Interviewer: The target is a PqqD family protein from Pseudomonadota: MPVLQDSSVLALSEGVSYQSLGEGEGGVVLHIESGQLFTCNDTTSAFLSAIDGRRSFQELVRTLLEMFDVSEEKLRSDLIALAEQLQQEGIVTIQ

The starting design is an 88-residue minibinder: NSRLSFKEVVEATIKAIFAYIAEGELEKAVEAIDIFIEYLRENLDEKLPVKPLGPLKASPDEEEGYPETQIAFLKKLKEQLEEELAAQ

Modelled complex:
């Protein structure tokens, strides 16, 4: 499994469906083949919404910094953990 | 004799809801959500196979797929779909 770096470009995996529940309300992810359902908090939903297959991880961090009142250090730490979880679950891939 | 398990019903119903949304059949998606909510209310002793995503975990009830928590999420999804229908 590729190691996440600031230059890593993320994309949503094939066979994953994401549905926002509204701004600030989180979201749900379905892994279509397995039927596994995932729930997203506000931060996770914002992160998944910003993934477009072209933005690097660093660009995603900067995008979310404008949306949340949090230090860059704290947000970066949280998003690294989230991105690694998303890779493990097959929801995101590094290009 | 061909009874489906709780897990099987949940998986099939979720797939149907997402398929309706993808096809633009939003009225059918809303109807399926209502049916699913009623099913969950009849099965409160069961736990949905749901995993949380995120750096901060929700309460144990939300993280463990407790039916009341999932009913709350389904109601929010239904509201979002109803807003989309009203905008058509």
């Amino acid at each position: 499994m590729p190691v996440l770096q600031d230059s890593s470009v993320l994309a949503l995996s094939e066979g994953v469906s994401y549905q926002s529940l509204g701004e600030g309300e989180g979201g749900v992810v379905l892994h279509i083949e397995s039927g596994q359902l995932f729930t997203c908090n506000d931060t996770t939903s914002a992160f998944l919404s910003a993934i477009d297959g072209r933005r690097s991880f660093q660009e995603l961090v900067r995008t979310l910094l404008e949306m949340f009142d949090v230090s860059e250090e704290k947000l970066r730490s949280d998003l690294i953990a989230l991105a690694e979880q998303l890779q493990q679950e097959g929801i995101v891939t590094i290009q | 004799n061909s009874r489906l398990s709780f897990k099987e019903v949940v998986e099939a119903t979720i797939k149907a809801i997402f398929a309706y949304i993808a096809e633009g059949e939003l009225e059918k998606a809303v109807e399926a959500i209502d049916i699913f909510i009623e099913y969950l209310r009849e099965n409160l002793d069961e736990k949905l196979p749901v995993k949380p995503l995120g750096p901060l975990k929700a309460s144990p009830d939300e993280e463990e797929g407790y039916p009341e928590t999932q009913i709350a999420f389904l109601k929010k999804l239904k509201e979002q779909l109803e807003e989309e229908l009203a905008a058509q």

Where do they meet?

Designer: A short binder strand pairs with the target's strand at L37 and T39 and reaches toward the helix carrying Q85 and E89. Two binder helices cover the neighboring sheet, around the target's Q19, V28 and L30. Every structure and outcome here is computed, and nothing is measured.

Interviewer: Each design is compared with the reference, the best so far, initially the starting design. What about E84->G? This glutamate in the binder's third helix grazes the target's Q19.

Designer: Computed binding hardly moves. Glycine makes no steady contact, while binder Q80 settles against target L21. The glutamate seems to contribute little, and the reference stays.

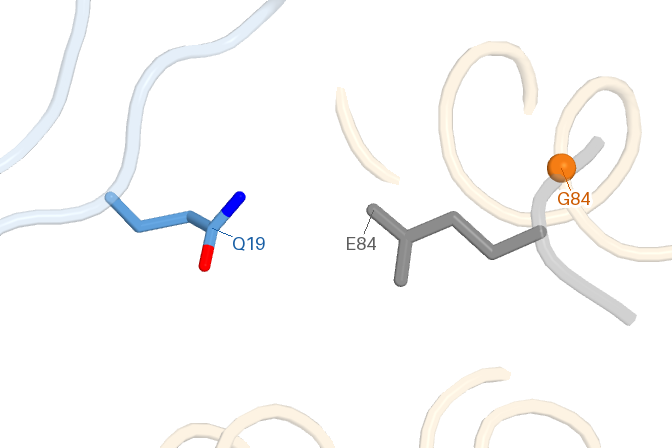
E84->G near target Q19, with the old side chain gray, the new one orange and target residues blue. The close-ups each come from a single predicted structure, whose polar contacts are dashed; the description keeps to bonds found in a majority of the models.

Interviewer: And F18->W/L77->A? F18, in the first helix, packs on the target's S17, Q19, V28 and L30; L77, in the third, on Q19 and L21.

Designer: The design is predicted to bind worse, with no reliable pose. Tryptophan may crowd the sheet, or alanine may leave a gap; the pair can't tell us which.

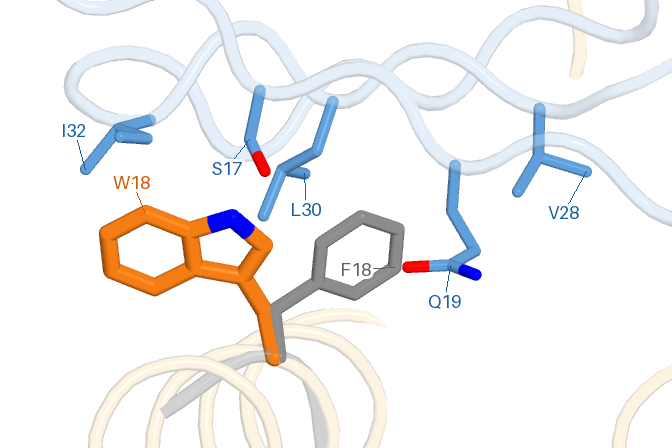
F18->W laid onto the earlier pose, with target S17, Q19, V28, L30 and I32.

Interviewer: Take L53->F. This strand leucine sits among the target's V29, F38, Q85, L86 and I91, and its backbone hydrogen-bonds to T39 and T44.

Designer: Computed binding goes down, and the binder's placement becomes uncertain. Both residues are hydrophobic, so shape is the likely problem: a pocket that fits branched leucine may not admit a broad, rigid ring.

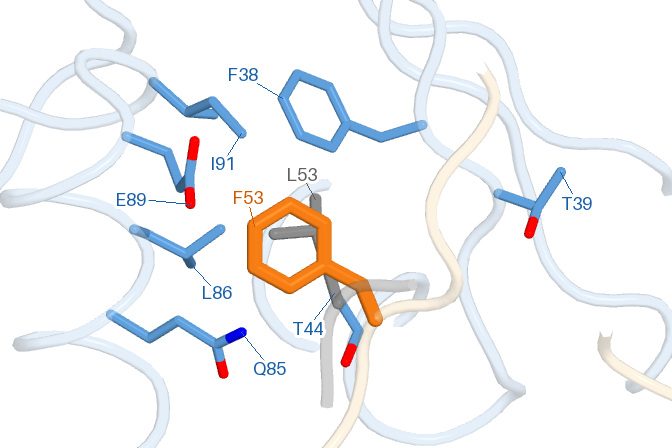
L53->F among target F38, T39, T44, Q85, L86, E89 and I91.

Interviewer: What about L77->F, at the leucine resting on target Q19 and L21?

Designer: It is predicted to bind about as well. The ring covers the same residues, and binder Q80 picks up target L21. This spot apparently has room for extra bulk without rewarding it, so we keep leucine.

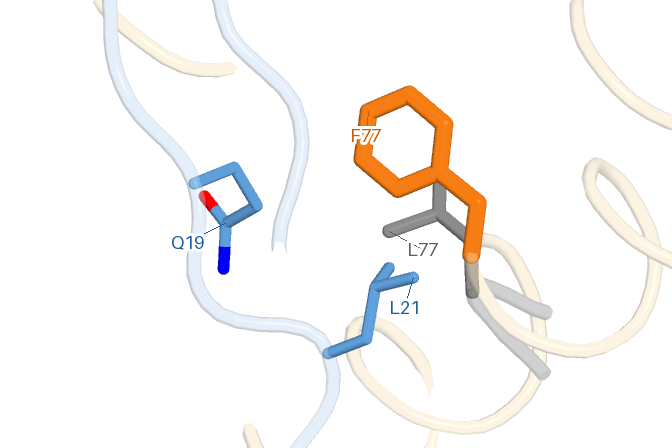
L77->F beside target Q19 and L21.

Interviewer: Binder L56, in the loop after the strand, only brushes target N41. How does L56->M fare?

Designer: Computed binding holds level. M56 hydrogen-bonds to N41, but through its backbone, which needs no particular side chain. The reference is unchanged.

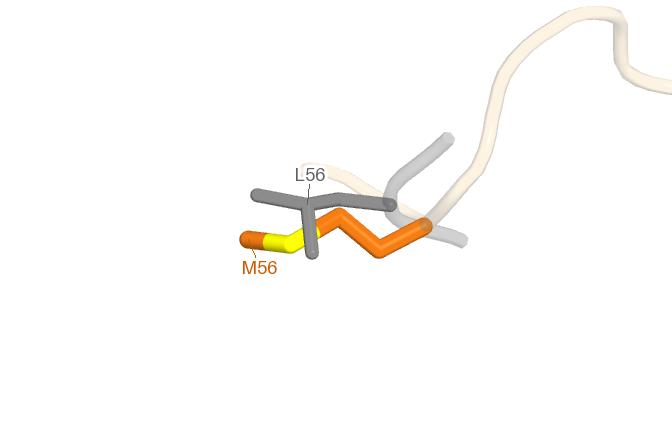
L56->M, with no target residue close enough to draw.

Interviewer: And L56->N, at that same lightly touching leucine?

Designer: It is expected to be neither stronger nor weaker, and isn't kept. Asparagine also skims N41, and binder Q80 meets target L21. With polar and nonpolar residues both tolerated, this side chain probably does little at the interface.

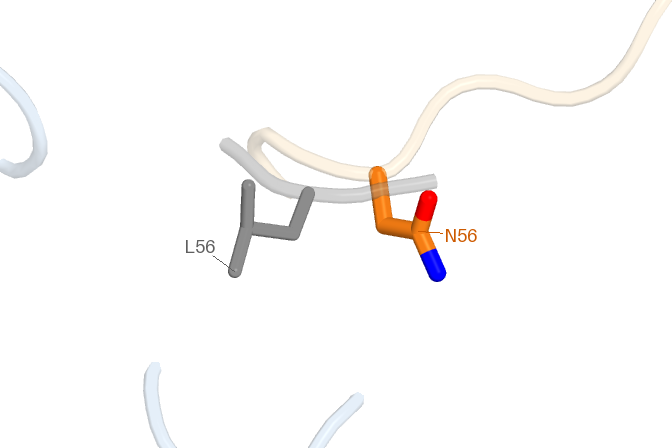
L56->N, with no target residue near enough to show.

Interviewer: Consider G54->A/P55->N, just past the strand. The glycine's backbone hydrogen-bonds to target Q85, and the proline lies against D78.

Designer: That is expected to be a weaker binder, and no dependable pose emerges. Glycine fits tight spaces and unusual backbone angles, while proline stiffens a loop. Losing either could disturb the approach to the target's helix.

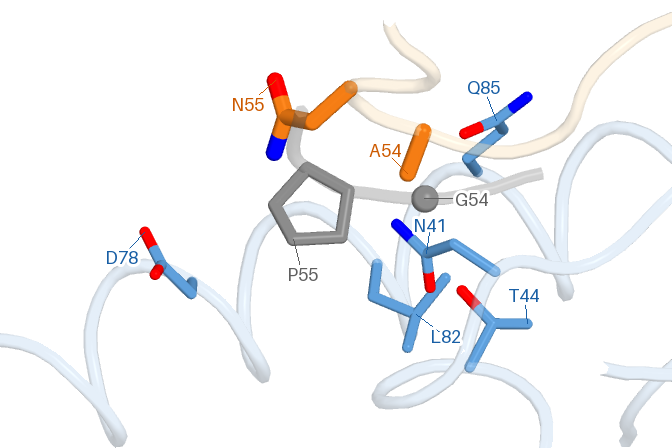
G54->A/P55->N near target N41, T44, D78, L82 and Q85.

Interviewer: What of G54->L/Q80->F? Besides the glycine bonded to target Q85, it replaces a third-helix glutamine that lightly touches S20, L21 and G22.

Designer: Computed binding falls, again without a trustworthy pose. Both designs that give position 54 a side chain lose, which suggests space is tight, though each has a second replacement that could be responsible.

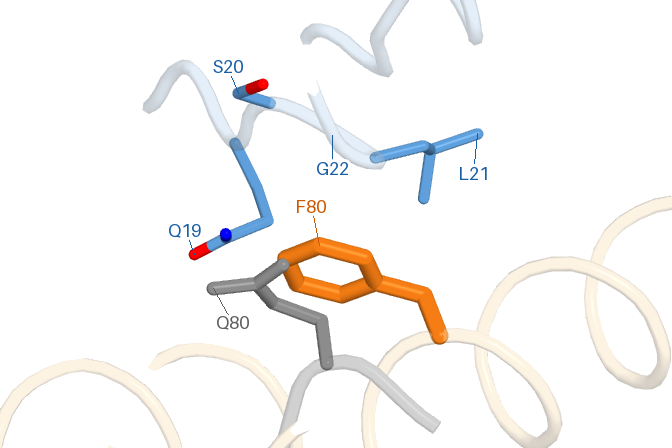
Q80->F beside target Q19, S20, L21 and G22.

Interviewer: Now P52->Y. This strand proline's only contact is a backbone hydrogen bond to target Q85.

Designer: The design is predicted to bind better and becomes the reference. Tyrosine keeps that bond, packs on the target's T39 and C40, and hydrogen-bonds to N41. Its ring probably helps by covering surface that proline leaves unused, and tyrosine also suits a strand better.

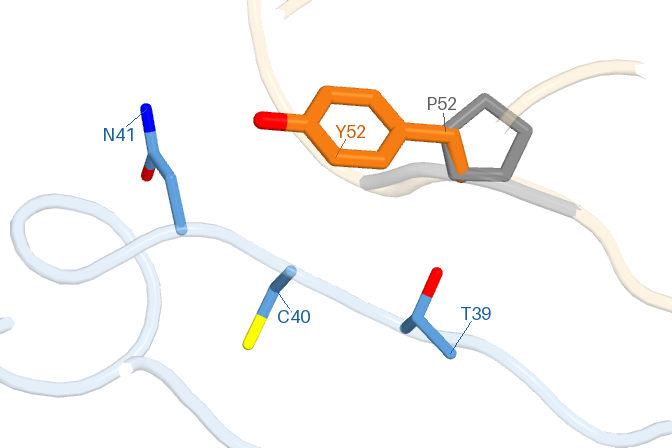
P52->Y beside target T39, C40 and N41.

Interviewer: With Y52 in place, how about K57->R/K76->A? K57, in a loop, has no steady target contact; K76, in the third helix, forms a salt bridge with target E25.

Designer: Computed binding goes down. Neither new residue holds a contact. The lost salt bridge is the likelier cause, since arginine preserves the charge at 57, but the two aren't tested separately.

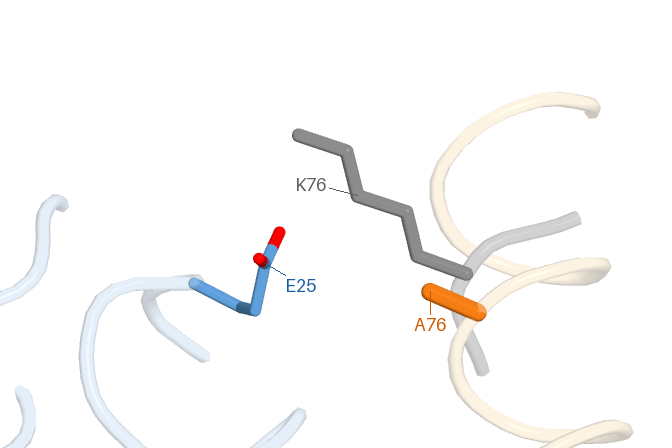
K76->A near target E25.

Interviewer: And F18->Y/K51->Y? F18 now rests on the target's S17, V28 and L30. K51 packs on Q36 and F38, pairs its backbone with L37 and T39, and forms a salt bridge with E89.

Designer: This is expected to be a much weaker binder, with no credible pose. Tyrosine at 51 cannot supply the positive charge, and at 18 it may push a hydroxyl against nonpolar surface. Either could hurt.

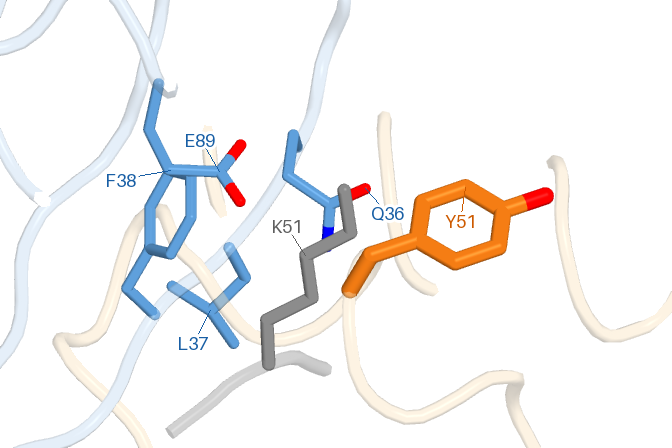
K51->Y laid onto the earlier pose, with target Q36, L37, F38 and E89.

Interviewer: What happens with T13->S/T69->V? These threonines, in the first and third helices, have no steady contact with the target.

Designer: Computed binding is essentially unchanged, as is the reference. The new residues make no lasting contact either, which fits two modest replacements outside the main contacts.

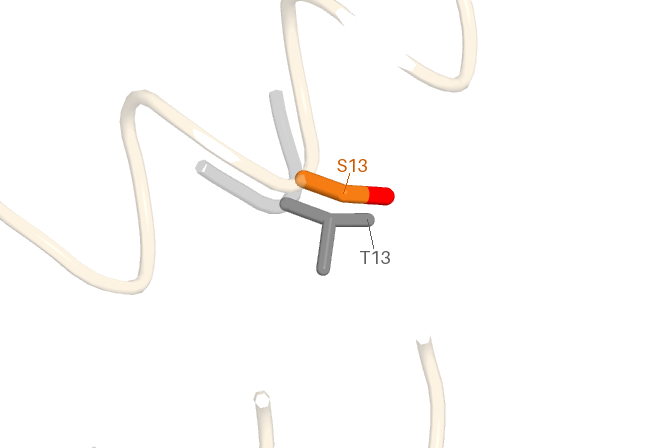
T13->S, with no target residue within drawing distance.

Interviewer: Then F18->W/Q80->N? F18 lies on target S17, V28 and L30, and Q80, in this reference, packs on L21.

Designer: It is predicted to bind far worse, and its pose is unresolved. Every design that enlarges F18 has lost, hinting at a snug fit, but none does so alone. The shorter asparagine might also fall short of L21.

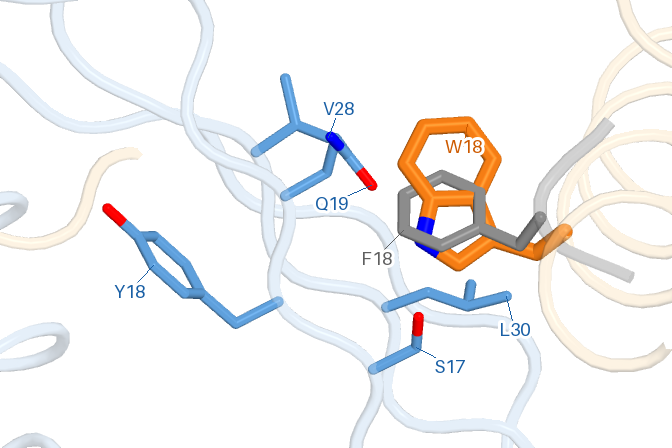
F18->W against target S17, Y18, Q19, V28 and L30.

Interviewer: How about I21->E/K51->Y? Binder I21, in the first helix, just reaches target Q19, while K51 pairs with the target's strand and bridges to E89.

Designer: Computed binding drops sharply, leaving no reliable pose. A second large loss with Y51 points toward the lysine, though putting a charge in place of isoleucine could itself unsettle the helix's packing.

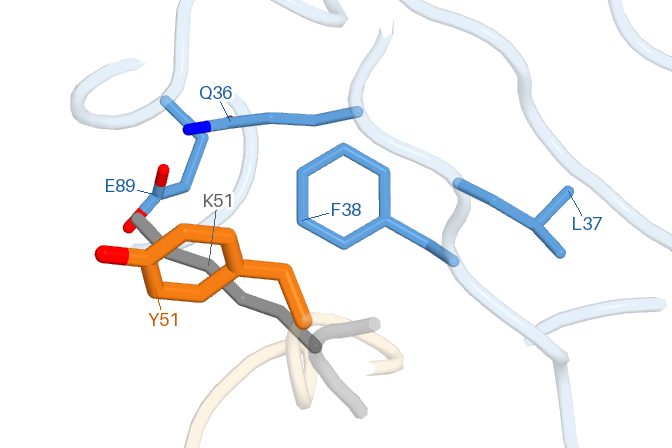
K51->Y beside target Q36, L37, F38 and E89.

Interviewer: Consider Y52->A/E68->Y. Y52 covers target T39 and C40 and hydrogen-bonds to N41 and Q85. E68, in the third helix, has no steady contact.

Designer: The design is predicted to bind worse. A52 retains only the backbone bond to Q85, and Y68 finds no partner, although binder F73 gains target V28. Given the earlier gain from P52->Y alone, removing that ring is the probable cause.

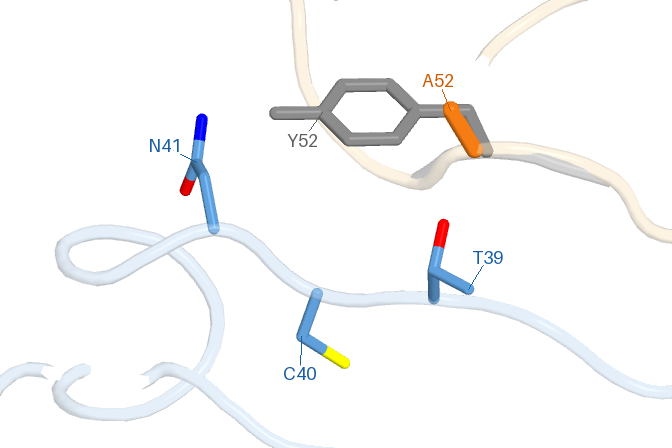
Y52->A beside target T39, C40 and N41.

Interviewer: What about K51->N/G54->T, replacing the lysine that bridges to target E89 and the glycine bonded to Q85?

Designer: We expect a far weaker binder, and its placement is uncertain. Asparagine is short and uncharged, while threonine adds a branch close to the backbone. Both could disrupt the strand's fit, and their effects can't be separated.

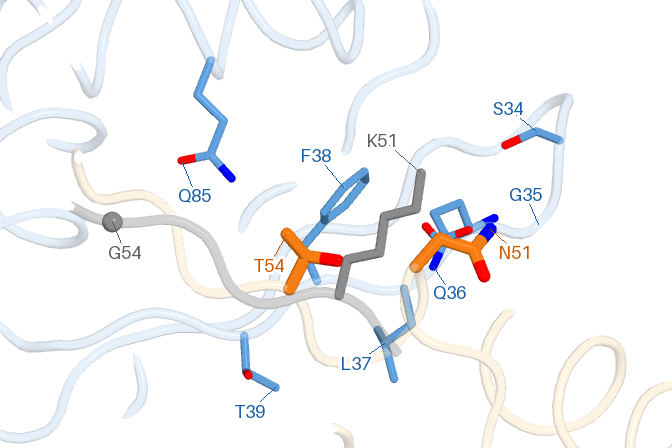
K51->N/G54->T laid onto the earlier pose, with target S34, G35, Q36, L37, F38, T39 and Q85.

Interviewer: And K47->E/Q80->D? K47, in the loop before the strand, has no steady contact; Q80 leans on target L21.

Designer: Computed binding goes down steeply, with no convincing pose. Both replacements make the binder more negative, which may repel this acidic target. Aspartate is also a poor partner for leucine and a poor helix former. These remain guesses.

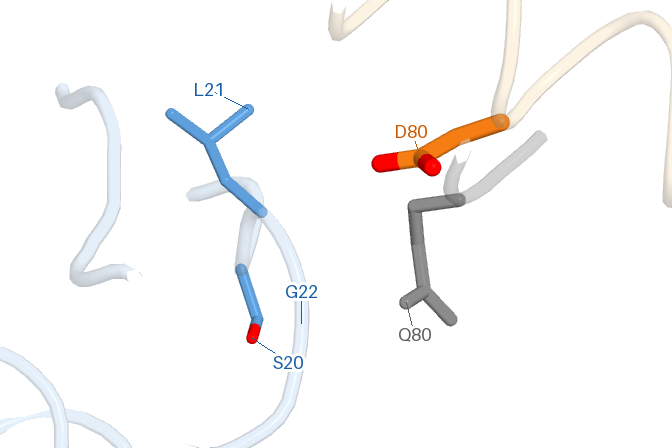
Q80->D near target S20, L21 and G22.

Interviewer: What does E62->L do, at a loop glutamate with no steady target contact?

Designer: It is predicted to bind worse. Leucine merely grazes target T39, and the contacts don't explain the loss.

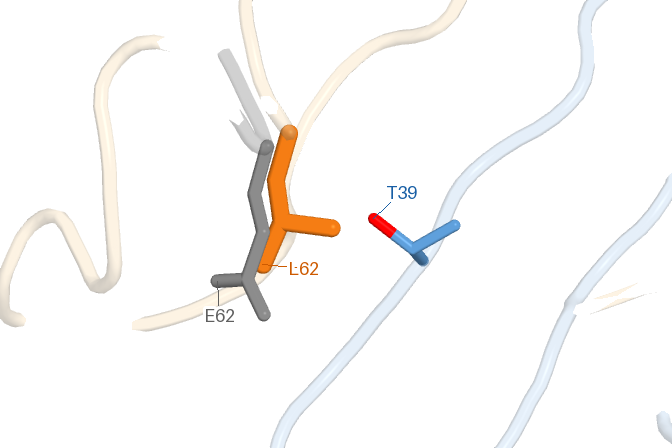
E62->L near target T39.

Interviewer: And K57->R/Q70->M? K57 holds no steady contact, and Q70, in the third helix, only brushes target T39.

Designer: Computed binding goes up greatly, making this the reference. M70 packs on target L37, while R57 skims T39. Contacts shift elsewhere too: binder I14 and F18 gain target I32 while giving up L37 and V28, respectively. Binder Y66 hydrogen-bonds to target G35's backbone, and binder L53 loses its bond to T44. Flexible, nonpolar methionine plausibly suits L37 and helps reseat the helices, but neither replacement is tested alone.

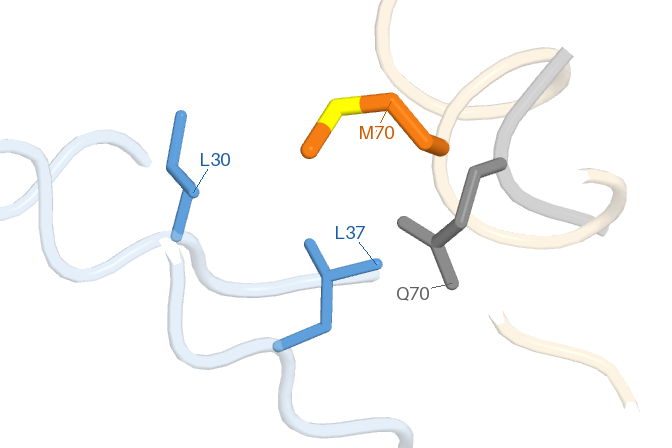
Q70->M with target L30 and L37, the old binder laid onto the new pose.

Interviewer: Which design is best overall?

Designer: That one, carrying P52->Y/K57->R/Q70->M. It has a confidently modelled interface and is predicted to bind far better than the start.

Its sequence is: NSRLSFKEVVEATIKAIFAYIAEGELEKAVEAIDIFIEYLRENLDEKLPVKYLGPLRASPDEEEGYPETMIAFLKKLKEQLEEELAAQ

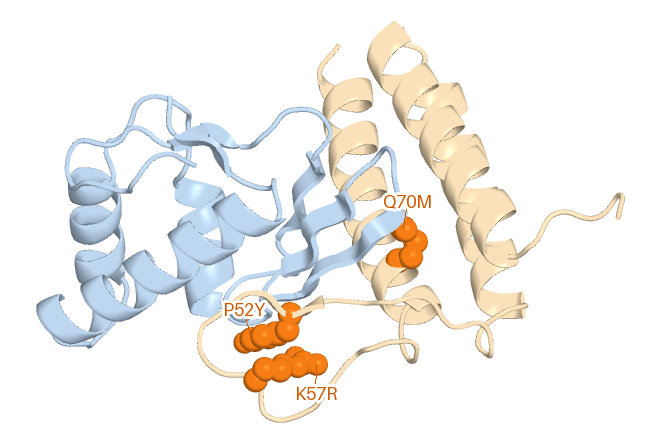
The whole final complex, with the target pale blue, the binder pale orange and side chains that differ from the start as orange spheres.

Interviewer: So what does this target want from a binder?

Designer: The predictions favor a strand paired with the target's L37 and T39. On the binder, they favor a long, positive side chain at 51 for target E89, tyrosine at 52 over T39 and C40, and leucine at 53 in the pocket lined by V29, F38, L86 and I91. Glycine and proline follow, against target Q85 and D78.

On the helices, they favor mostly nonpolar cover. Binder I14 and F18 lie on target L30 and I32; Y66, T69 and M70 gather around target L37; and F73 spans the sheet from target S17 to L30. Binder K76 and Q80 end up on target Q19, with K76 packing along to L21 instead of bridging to E25.

The clearest things to avoid are phenylalanine at 53 and leucine at 62, each predicted to weaken binding on its own. Evidence from paired replacements also argues, less firmly, against enlarging F18 or G54, replacing K51 or Q80, trimming Y52 or K76, and adding negative charge.